The target is a DUF7666 domain-containing protein from Lightbulbvirus, possibly just one domain of it. Its binding site spans loops, strands and helices, mixing aromatic side chains with acidic and other polar ones.

Target sequence: MKVGYKSTSIEGKCLKNTYEVGKEYIVDKKEVIREISTLGASPVEDKSLRVHSEEVIHYCDNFSDCQNWAKPKYHTRFFEIQVLGRFKNELTKSGTTHIKILKELSESDIKSLKEKALENAVDTILGLKKLRKLQKAFPNLIVGGSISLFLQGVKLGRLTARDRDPSDFDLISPYWINLEDVGAELLDSKNSGNSFNETYTYEGIKLDLAISNTSKFSIVEHNGHKYKVNSIFEILGHKISYATQKNGHKHRKDIMEIIGIKTENK

The binder is a nanobody of 118 residues, starting from this sequence: EVQLVESGGGVVQPGGSLRLSCAASGFTFSDFSMAWYRQAAGIERELIASIRKDGRTNIVDSVKGRFTISRDNSENTMYLQMNSLRAEDTGLYYCARFDVSKGGRGYWGQGTLVTVSS

The predicted pose of the binder on its target:
């Protein structure tokens, strides 16, 4: 089912139509009406459509674009719609020959859509798609560091205010793997105790890999994707261990933020 | 079929030396990075050294300065030179290759036993 978004005035009007929940709307063209009558309603991409014309009904694929096109004095109601006809998607605006109005969006629905859009933008900035690529290639990888805390519910602003590079990947593997096999570039190698530590660049992201014999992890779900993560308790244990060291002030600050967030979530 | 065969293990006194070999067949050896693991009784296998296809190496701190990893691509063989052996170096030594795919499974040899006893 292809879904989009549309705005109207408080009276439900946009251009020549008044839009109501449950109703269908078809462009007033003989060939379009005949096509739907004979072949039925089916969304089919048609790149020959002219989106900035009267041959289409306008909609947006994303709610944020719909809200940006809607100016406060002209459009005050928002609807979820089903695309039923020929369509063309452009960057911020789309057009189709046939729609059905599915529901009117409440203030609660709009708030949820905005939060989801922000969350997806944050996921893109953090490189989570690139991270999933790495975990697919190396299924035993465990995500640590700031991204692990983010995936487990720690607010990004609290963590990134301490560290000016929030896009770093901190990864742990129980077995030595060579990330150059997936196109990463090795920058540095260091050893610490009984682990190897390697630094790479991977698709524009700085990546720290620790080879350790630990296999402890949690599975978390974020935006429909599962991740292996270093647990908050294991991260807290490491921060406590480092907090007694010469440069431990940073880790003591992290401990306080972790404890505060965990308390809020209970 | 990928095969990795370790040799060169044996019994040695503390302070002694051994050279382990890993003979590789069934793949283009020079295209792959390789590693040595050690397993002591009752303990999980531990990475001790790695060598990349371009010859760069990495060695854990506990054996750094005592062990040296090398490879000879013309002989399809990886080596582990072990000097100044200690009792805690006793264990079963494996060579390994880990592929990018295949669920994180690697290829292992059968292991060669090193015993350091006085």
């Amino acid at each position: 089912m292809k879904v989009g978004y549309k705005s109207t005035s408080i009276e439900g009007k946009c251009l020549k139509n008044t839009y109501e929940v449950g109703k269908e709307y078809i462009v007033d063209k003989k060939e379009v009406i005949r096509e739907i009558s004979t072949l039925g309603a089916s969304p089919v991409e048609d790149k020959s459509l002219r989106v900035h014309s009267e041959e289409v009904i306008h909609y947006c694929d994303n709610f944020s674009d719909c809200q940006n096109w809607a100016k406060p004095k002209y459009h005050t109601r928002f609807f979820e719609i089903q695309v039923l006809g020929r369509f063309k998607n452009e960057l911020t605006k789309s057009g189709t020959t046939h729609i059905k109005i599915l529901k009117e969006l409440s203030e609660s629905d709009i708030k949820s859509l905005k939060e989801k859009a922000l969350e997806n933008a944050v996921d893109t900035i953090l490189g989570l798609k690139k991270l999933r690529k790495l975990q697919k290639a190396f299924p035993n990888l465990i995500v640590g560091g700031s991204i692990s805390l983010f995936l487990q519910g720690v607010k990004l602003g609290r963590l990134t205010a301490r560290d000016r590079d929030p896009s770093d990947f901190d990864l742990i593997s129980p077995y030595w793997i060579n990330l150059e096999d997936v196109g990463a570039e090795l920058l540095d190698s260091k050893n610490s105790g009984n682990s190897f530590n390697e630094t790479y660049t991977y698709e524009g992201i700085k990546l720290d890999l620790a080879i350790s014999n630990t296999s402890k992890f949690s599975i978390v779900e974020h935006n429909g994707h599962k991740y292996k993560v270093n647990s908050i308790f294991e991260i807290l244990g490491h921060k406590i261990s480092y907090a007694t060291q010469k440069n431990g002030h940073k880790h003591r600050k992290d401990i306080m933020e972790i404890i505060g967030i965990k308390t809020e979530n209970k | 079929e990928v095969q990795l065969v370790e040799s060169g293990g044996g019994v040695v006194q503390p302070g002694g030396s051994l050279r382990l070999s890993c003979a590789a067949s069934g793949f283009t050896f020079s295209d792959f990075s390789m590693a040595w693991y050690r397993q002591a009784a009752g303990i999980e296998r531990e990475l001790i050294a790695s060598i990349r296809k371009d010859g760069r190496t990495n060695i854990v701190d506990s054996v750094k300065g005592r062990f040296t990893i090398s490879r000879d691509n013309s002989e399809n063989t990886m080596y582990l030179q072990m000097n100044s052996l200690r009792a805690e170096d006793t264990g079963l030594y494996y060579c390994a290759r880990f592929d990018v795919s295949k669920g994180g499974r690697g290829y292992w040899g059968q292991g060669t036993l090193v015993t350091v006893s006085s």

Numbering runs sequentially along each chain and follows no antibody scheme. The target's Tyr175, Trp176 and Phe196 offer rings to pack against, while its Glu180, Asp181 and Glu198 supply negative charge. The nanobody meets the site with both its framework and its binding loops, CDR1, CDR2 and CDR3. All structures and binding outcomes here are computed predictions, with no experiment behind them. The starting design is our first running best.

Suppose the running best acquires R52E/D99Y: which way does binding move?

Result: Downward, the prediction says. The binder's Arg52, in CDR2, forms salt bridges with the target's Glu180 and Glu198, hydrogen bonds to Asn178 and Tyr200, and lies against Trp176 and Leu186. Asp99, in CDR3, has no steady contact. The variant cannot be placed confidently on the target. Repulsion between the new glutamate and the target's acids is a likely cause, though the mutations are not tested separately.

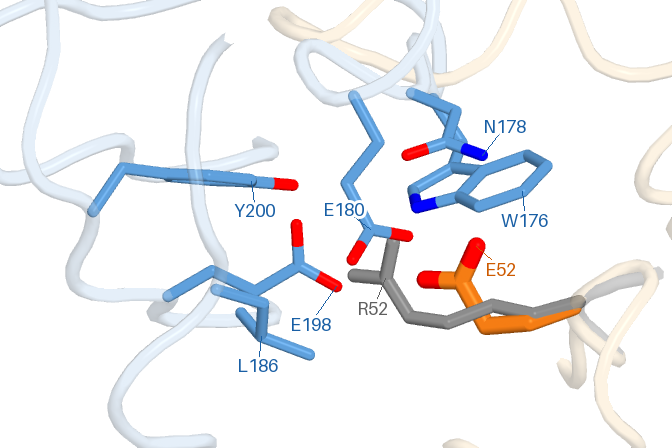
R52E, overlaid on the earlier pose, with the old side chain gray, the new one orange, and target residues including Glu180 and Glu198 blue. Each close-up shows one of several predicted models, with close polar atoms joined by dashes; the text goes by what most predictions agree on, which may be fewer bonds.

Does A35Y/R52H raise, lower or preserve binding?

Result: It lowers predicted binding. The binder's Ala35, in CDR1, only grazes the target's Trp176, and a tyrosine may crowd that spot. Histidine at 52 is shorter than arginine and mostly neutral, so it probably cannot keep the salt bridges. No reliable arrangement emerges, and either mutation could be responsible.

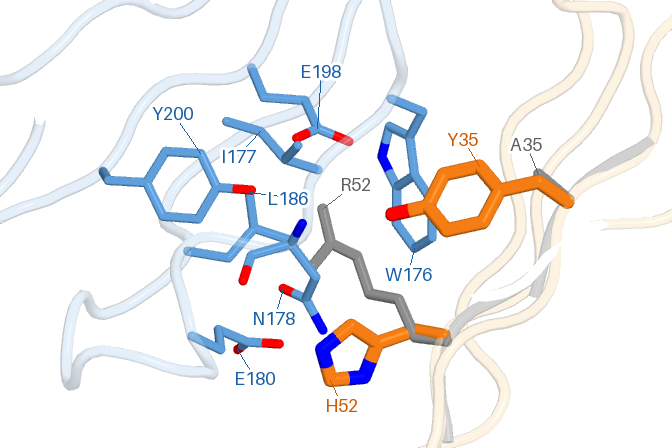
A35Y/R52H, overlaid on the earlier pose, near the target's Trp176, Glu180 and Glu198.

Is F98L tolerated without loss of affinity?

Result: No, affinity is predicted to fall. The binder's Phe98, in CDR3, rests against the target's Tyr175, and with leucine the binding mode becomes uncertain. Leucine is still hydrophobic, which suggests that the ring's size or flat face matters.

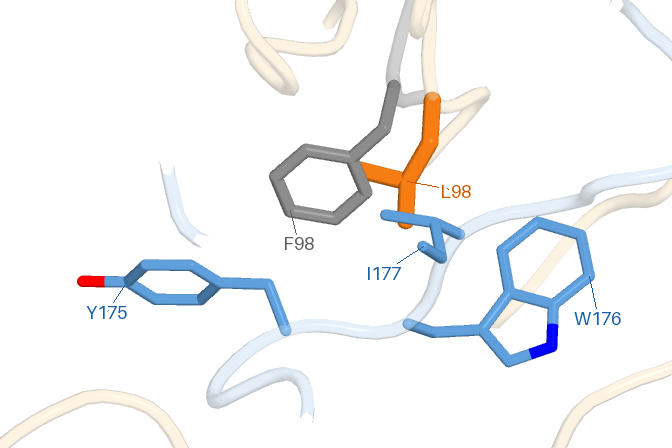
F98L beside the target's Tyr175, Trp176 and Ile177.

What does S50E/I59L do to affinity?

Result: It lowers the computed affinity. In CDR2, Ser50 sits against the target's Trp176, and the backbone of Ile59 hydrogen bonds to the target's Asn191. The variant has no dependable placement. A long, charged glutamate may fit poorly against the tryptophan, but the leucine could share the blame.

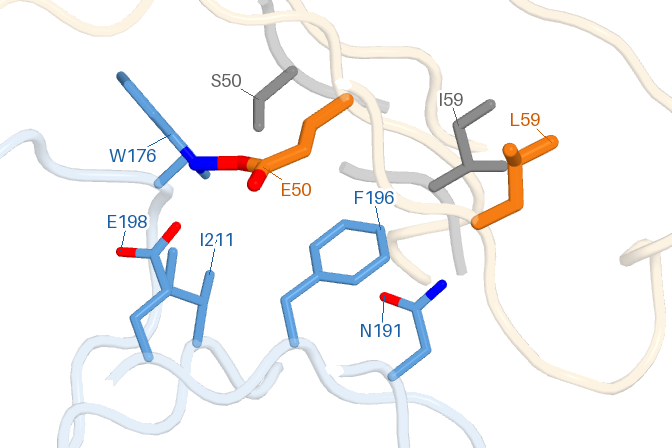
S50E/I59L with the target's Trp176, Asn191, Phe196 and Glu198.

Does binding survive R52V intact?

Result: No, it is predicted to weaken. Here the binder's Arg52 changes alone, and that is enough to leave the complex uncertain. A short, nonpolar valine has no way to replace its salt bridges or side-chain hydrogen bonds.

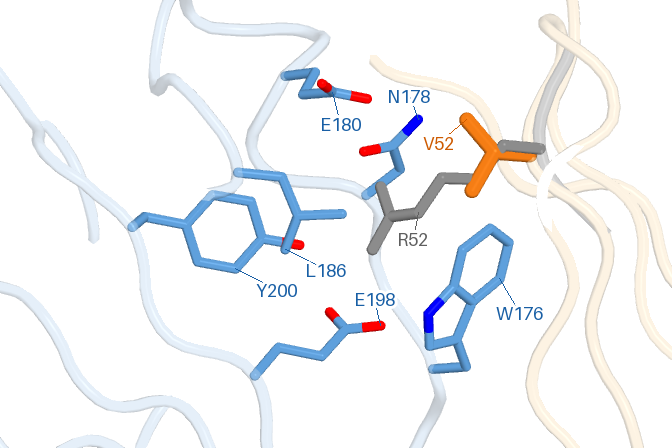
R52V, overlaid on the earlier pose, near the target's Asn178, Glu180, Glu198 and Tyr200.

If the running best takes R52Q instead, where does binding go?

Result: Downward in the prediction, again without a trustworthy binding mode. Glutamine can donate hydrogen bonds but lacks arginine's charge and reach, which the target's Glu180 and Glu198 appear to call for. The starting design remains the running best.

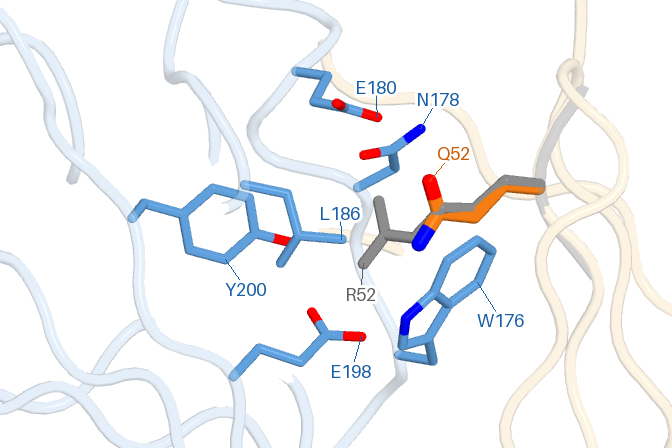
R52Q, overlaid on the earlier pose, near the target's Trp176, Glu180 and Glu198.

Does I59V/G106E raise, lower or preserve binding?

Result: It raises predicted binding greatly. Val59 keeps the backbone hydrogen bond to the target's Asn191. In CDR3, Gly106 has no steady contact, whereas Glu106 lies against the target's Tyr175. Elsewhere, the binder's Ser50 gains contact with the target's Phe196, and its Asn58 gains a hydrogen bond to Glu198. Added packing and a better-seated CDR2 may explain the gain, though neither mutation can be credited alone. Both are carried forward.

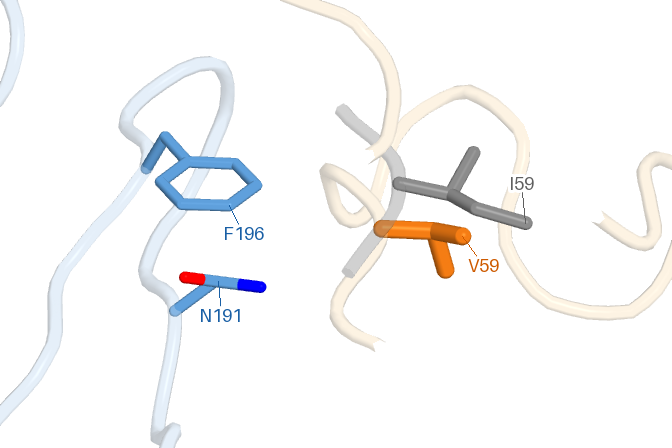
I59V with the target's Asn191 and Phe196.

Is N58Q/V59Y tolerated without loss of affinity?

Result: No, the predicted loss is large. The binder's Asn58 hydrogen bonds to the target's Asn191 and Glu198, while the longer Gln58 bonds to Ser189 and Glu198. Tyr59 retains the backbone bond to Asn191. Although the neighbouring framework gains contacts with the target's Gly193 and Asn194, the binder's Ser50, Arg52 and Asp61 lose their packing against Phe196, Leu186 and Asn191, respectively. Together, the larger residues may unseat CDR2.

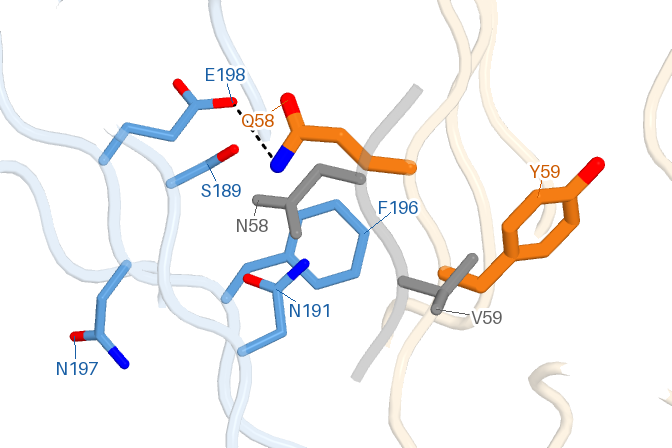
N58Q/V59Y among the target's Ser189, Asn191, Phe196 and Glu198.

What does R56G do to affinity?

Result: It sharply lowers the expected affinity. The binder's Arg56, in CDR2, forms a salt bridge with the target's Glu180. Glycine removes that charge and may also loosen the loop, and no convincing complex is found.

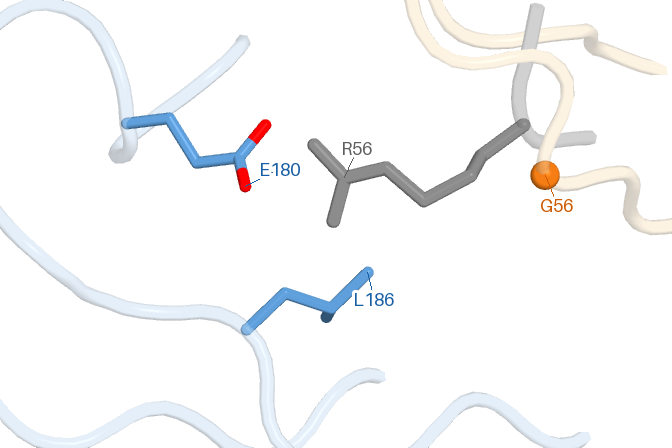
R56G near the target's Glu180 and Leu186.

Does binding survive R56E/N58H intact?

Result: No, modelled binding weakens greatly, and the binder's placement is in doubt. Glutamate at 56 would face the target's Glu180 with a like charge, while histidine may disturb the hydrogen bonds that Asn58 makes. The previous variant suggests that losing the arginine could be sufficient.

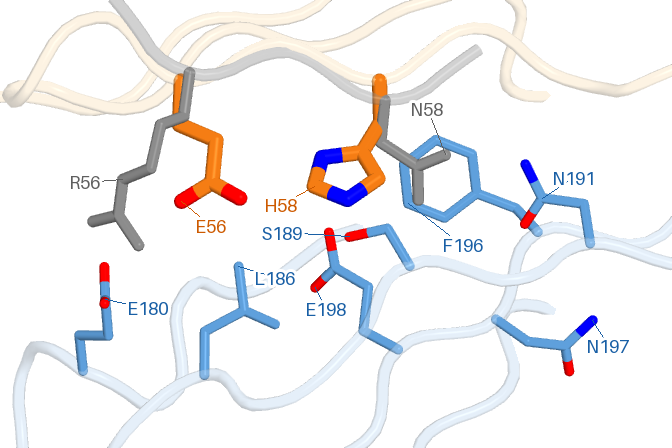
R56E/N58H, overlaid on the earlier pose, near the target's Glu180, Asn191 and Glu198.

Imagine the running best with R105K: which way does binding move?

Result: Upward, by prediction, and the mutation joins the running best. Neither arginine nor lysine at this CDR3 position touches the target steadily. Elsewhere, the binder's Val60 gains contact with the target's Asn194, its Asp61 gains packing and a backbone hydrogen bond with Gly193, and its Asn58 loses the bond to Glu198. The same gains accompany the much poorer N58Q/V59Y, so the contacts do not readily explain this improvement.

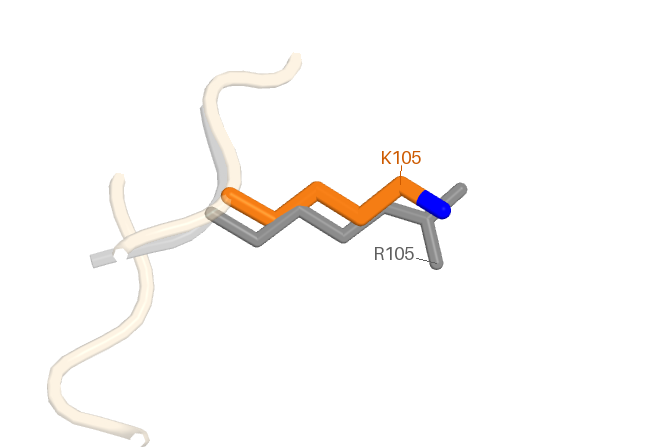
R105K, with no target residue close enough to draw.

Does E106W raise, lower or preserve binding?

Result: It roughly preserves predicted binding. The binder's Glu106 touches the target's Tyr175, and tryptophan extends that contact to Trp176 and Ile177. Touching more of the target evidently need not improve a design. The running best keeps Glu106.

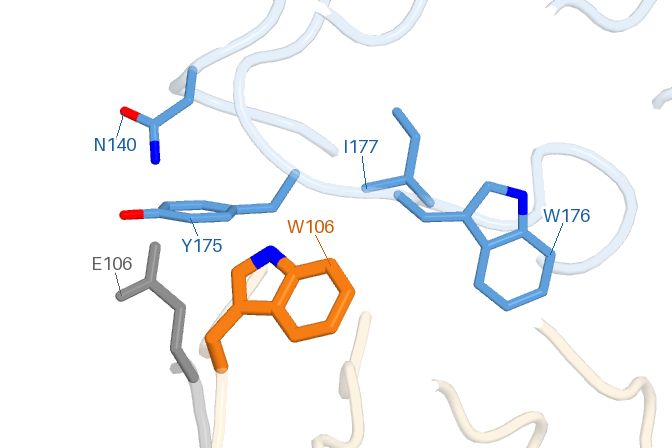
E106W beside the target's Tyr175, Trp176 and Ile177.

Is F98Y tolerated without loss of affinity?

Result: Yes, and predicted affinity even improves. Where the binder's Phe98 leans on Tyr175, Tyr98 settles among the target's Phe138, Trp176, Ile177, Asn178 and Asp181, hydrogen bonding to Asp181 and the backbone of Asn178. The added hydroxyl plausibly anchors the ring in this partly polar niche. The binder's Glu44 also gains contact with the target's Thr214, while its Ser33 loses a hydrogen bond to Asn178. Tyr98 is carried forward.

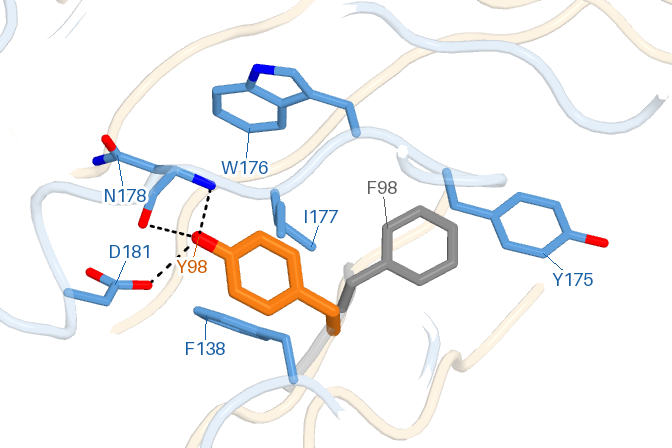
F98Y with the target's Phe138, Tyr175, Asn178 and Asp181.

What does Y98D do to affinity?

Result: It lowers the modelled affinity. Aspartate still touches the target's Trp176 but gives up tyrosine's other packing and its hydrogen bonds, and it brings a negative charge close to Asp181, which probably repels it. The binder's Glu44 and Glu106 also lose contact with the target's Thr214 and Tyr175, respectively.

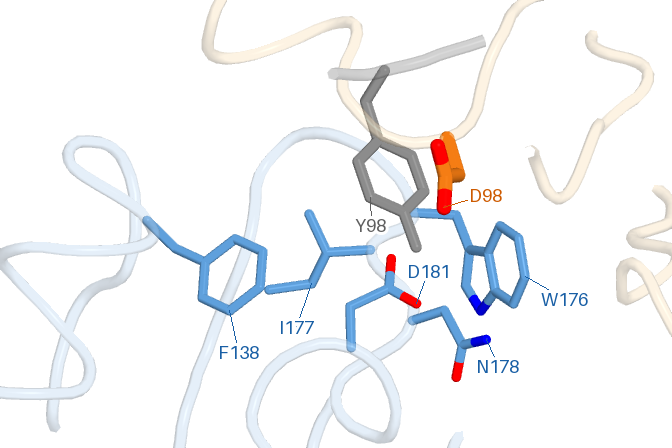
Y98D near the target's Trp176, Asn178 and Asp181.

Does binding survive S33F/Y98H intact?

Result: No, it is predicted to weaken severely, with no reliable complex to inspect. Ser33, in CDR1, lies against the target's Trp176, where phenylalanine may be too bulky. Histidine at 98 probably cannot reach tyrosine's hydrogen-bond partners. Their shares of the loss cannot be separated.

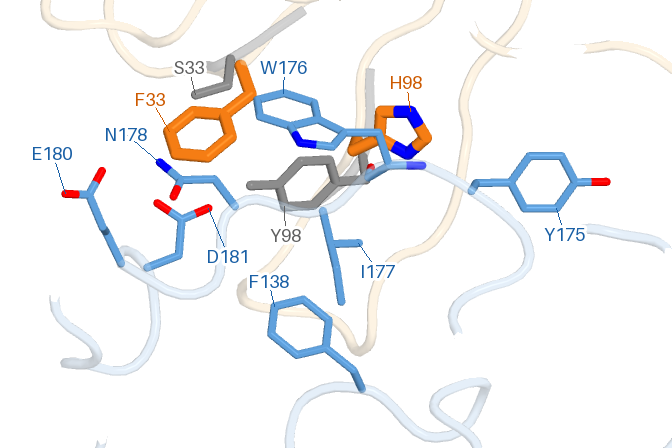
S33F/Y98H, overlaid on the earlier pose, near the target's Trp176, Asn178 and Asp181.

If the running best acquires G103D, where does binding go?

Result: Probably nowhere, as the prediction stays about flat. Gly103, in CDR3, just brushes the target's Ala137, Phe138 and Pro139. Aspartate rests against Pro139, and the binder's Asn58 regains its bond to Glu198, with no clear benefit. This looks like a tolerant edge of the interface, and the running best keeps glycine.

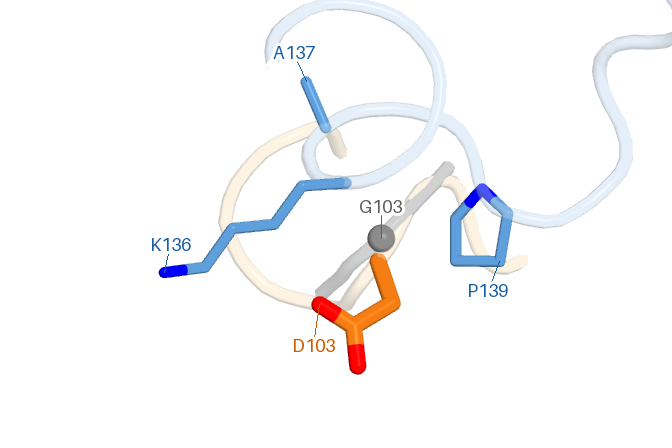
G103D beside the target's Lys136, Ala137 and Pro139.

The best design overall carries I59V/F98Y/R105K/G106E. It is predicted to bind far better than the start, with a confidently modelled interface.

Final sequence: EVQLVESGGGVVQPGGSLRLSCAASGFTFSDFSMAWYRQAAGIERELIASIRKDGRTNVVDSVKGRFTISRDNSENTMYLQMNSLRAEDTGLYYCARYDVSKGGKEYWGQGTLVTVSS

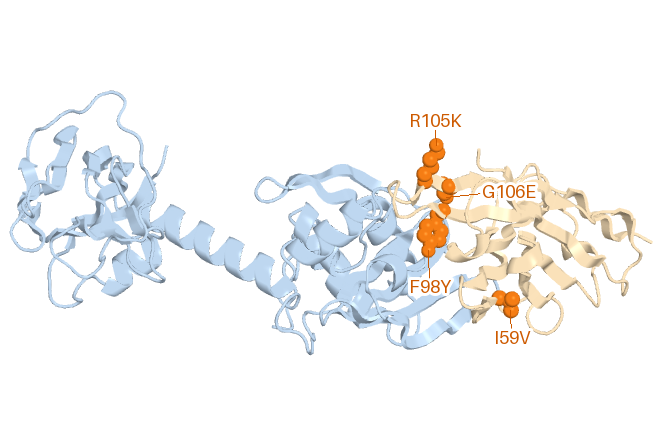
The whole final complex, with the target pale blue, the binder pale orange, and side chains that differ from the start as orange spheres.

What, then, does this target want from a binder? The predictions favor arginines at binder positions 52 and 56, facing the target's acidic Glu180 and, for Arg52, Glu198. At binder position 98 they favor tyrosine, whose ring packs while its hydroxyl can reach the target's Asp181 and the backbone of Asn178. They also favor Val59 together with a side chain at 106 that reaches the target's Tyr175, where glutamate and tryptophan serve about equally. Lysine is preferred to arginine at 105, for unclear reasons. Around these positions, the framework's Tyr37, Leu47 and Val60 cover the target's aromatic rings.

The predictions argue against replacing either CDR2 arginine, and against leucine or aspartate at 98. More tentatively, since the evidence comes from paired mutations, they favor keeping Asn58 and leaving binder positions 33, 35 and 50 small where they meet the target's Trp176.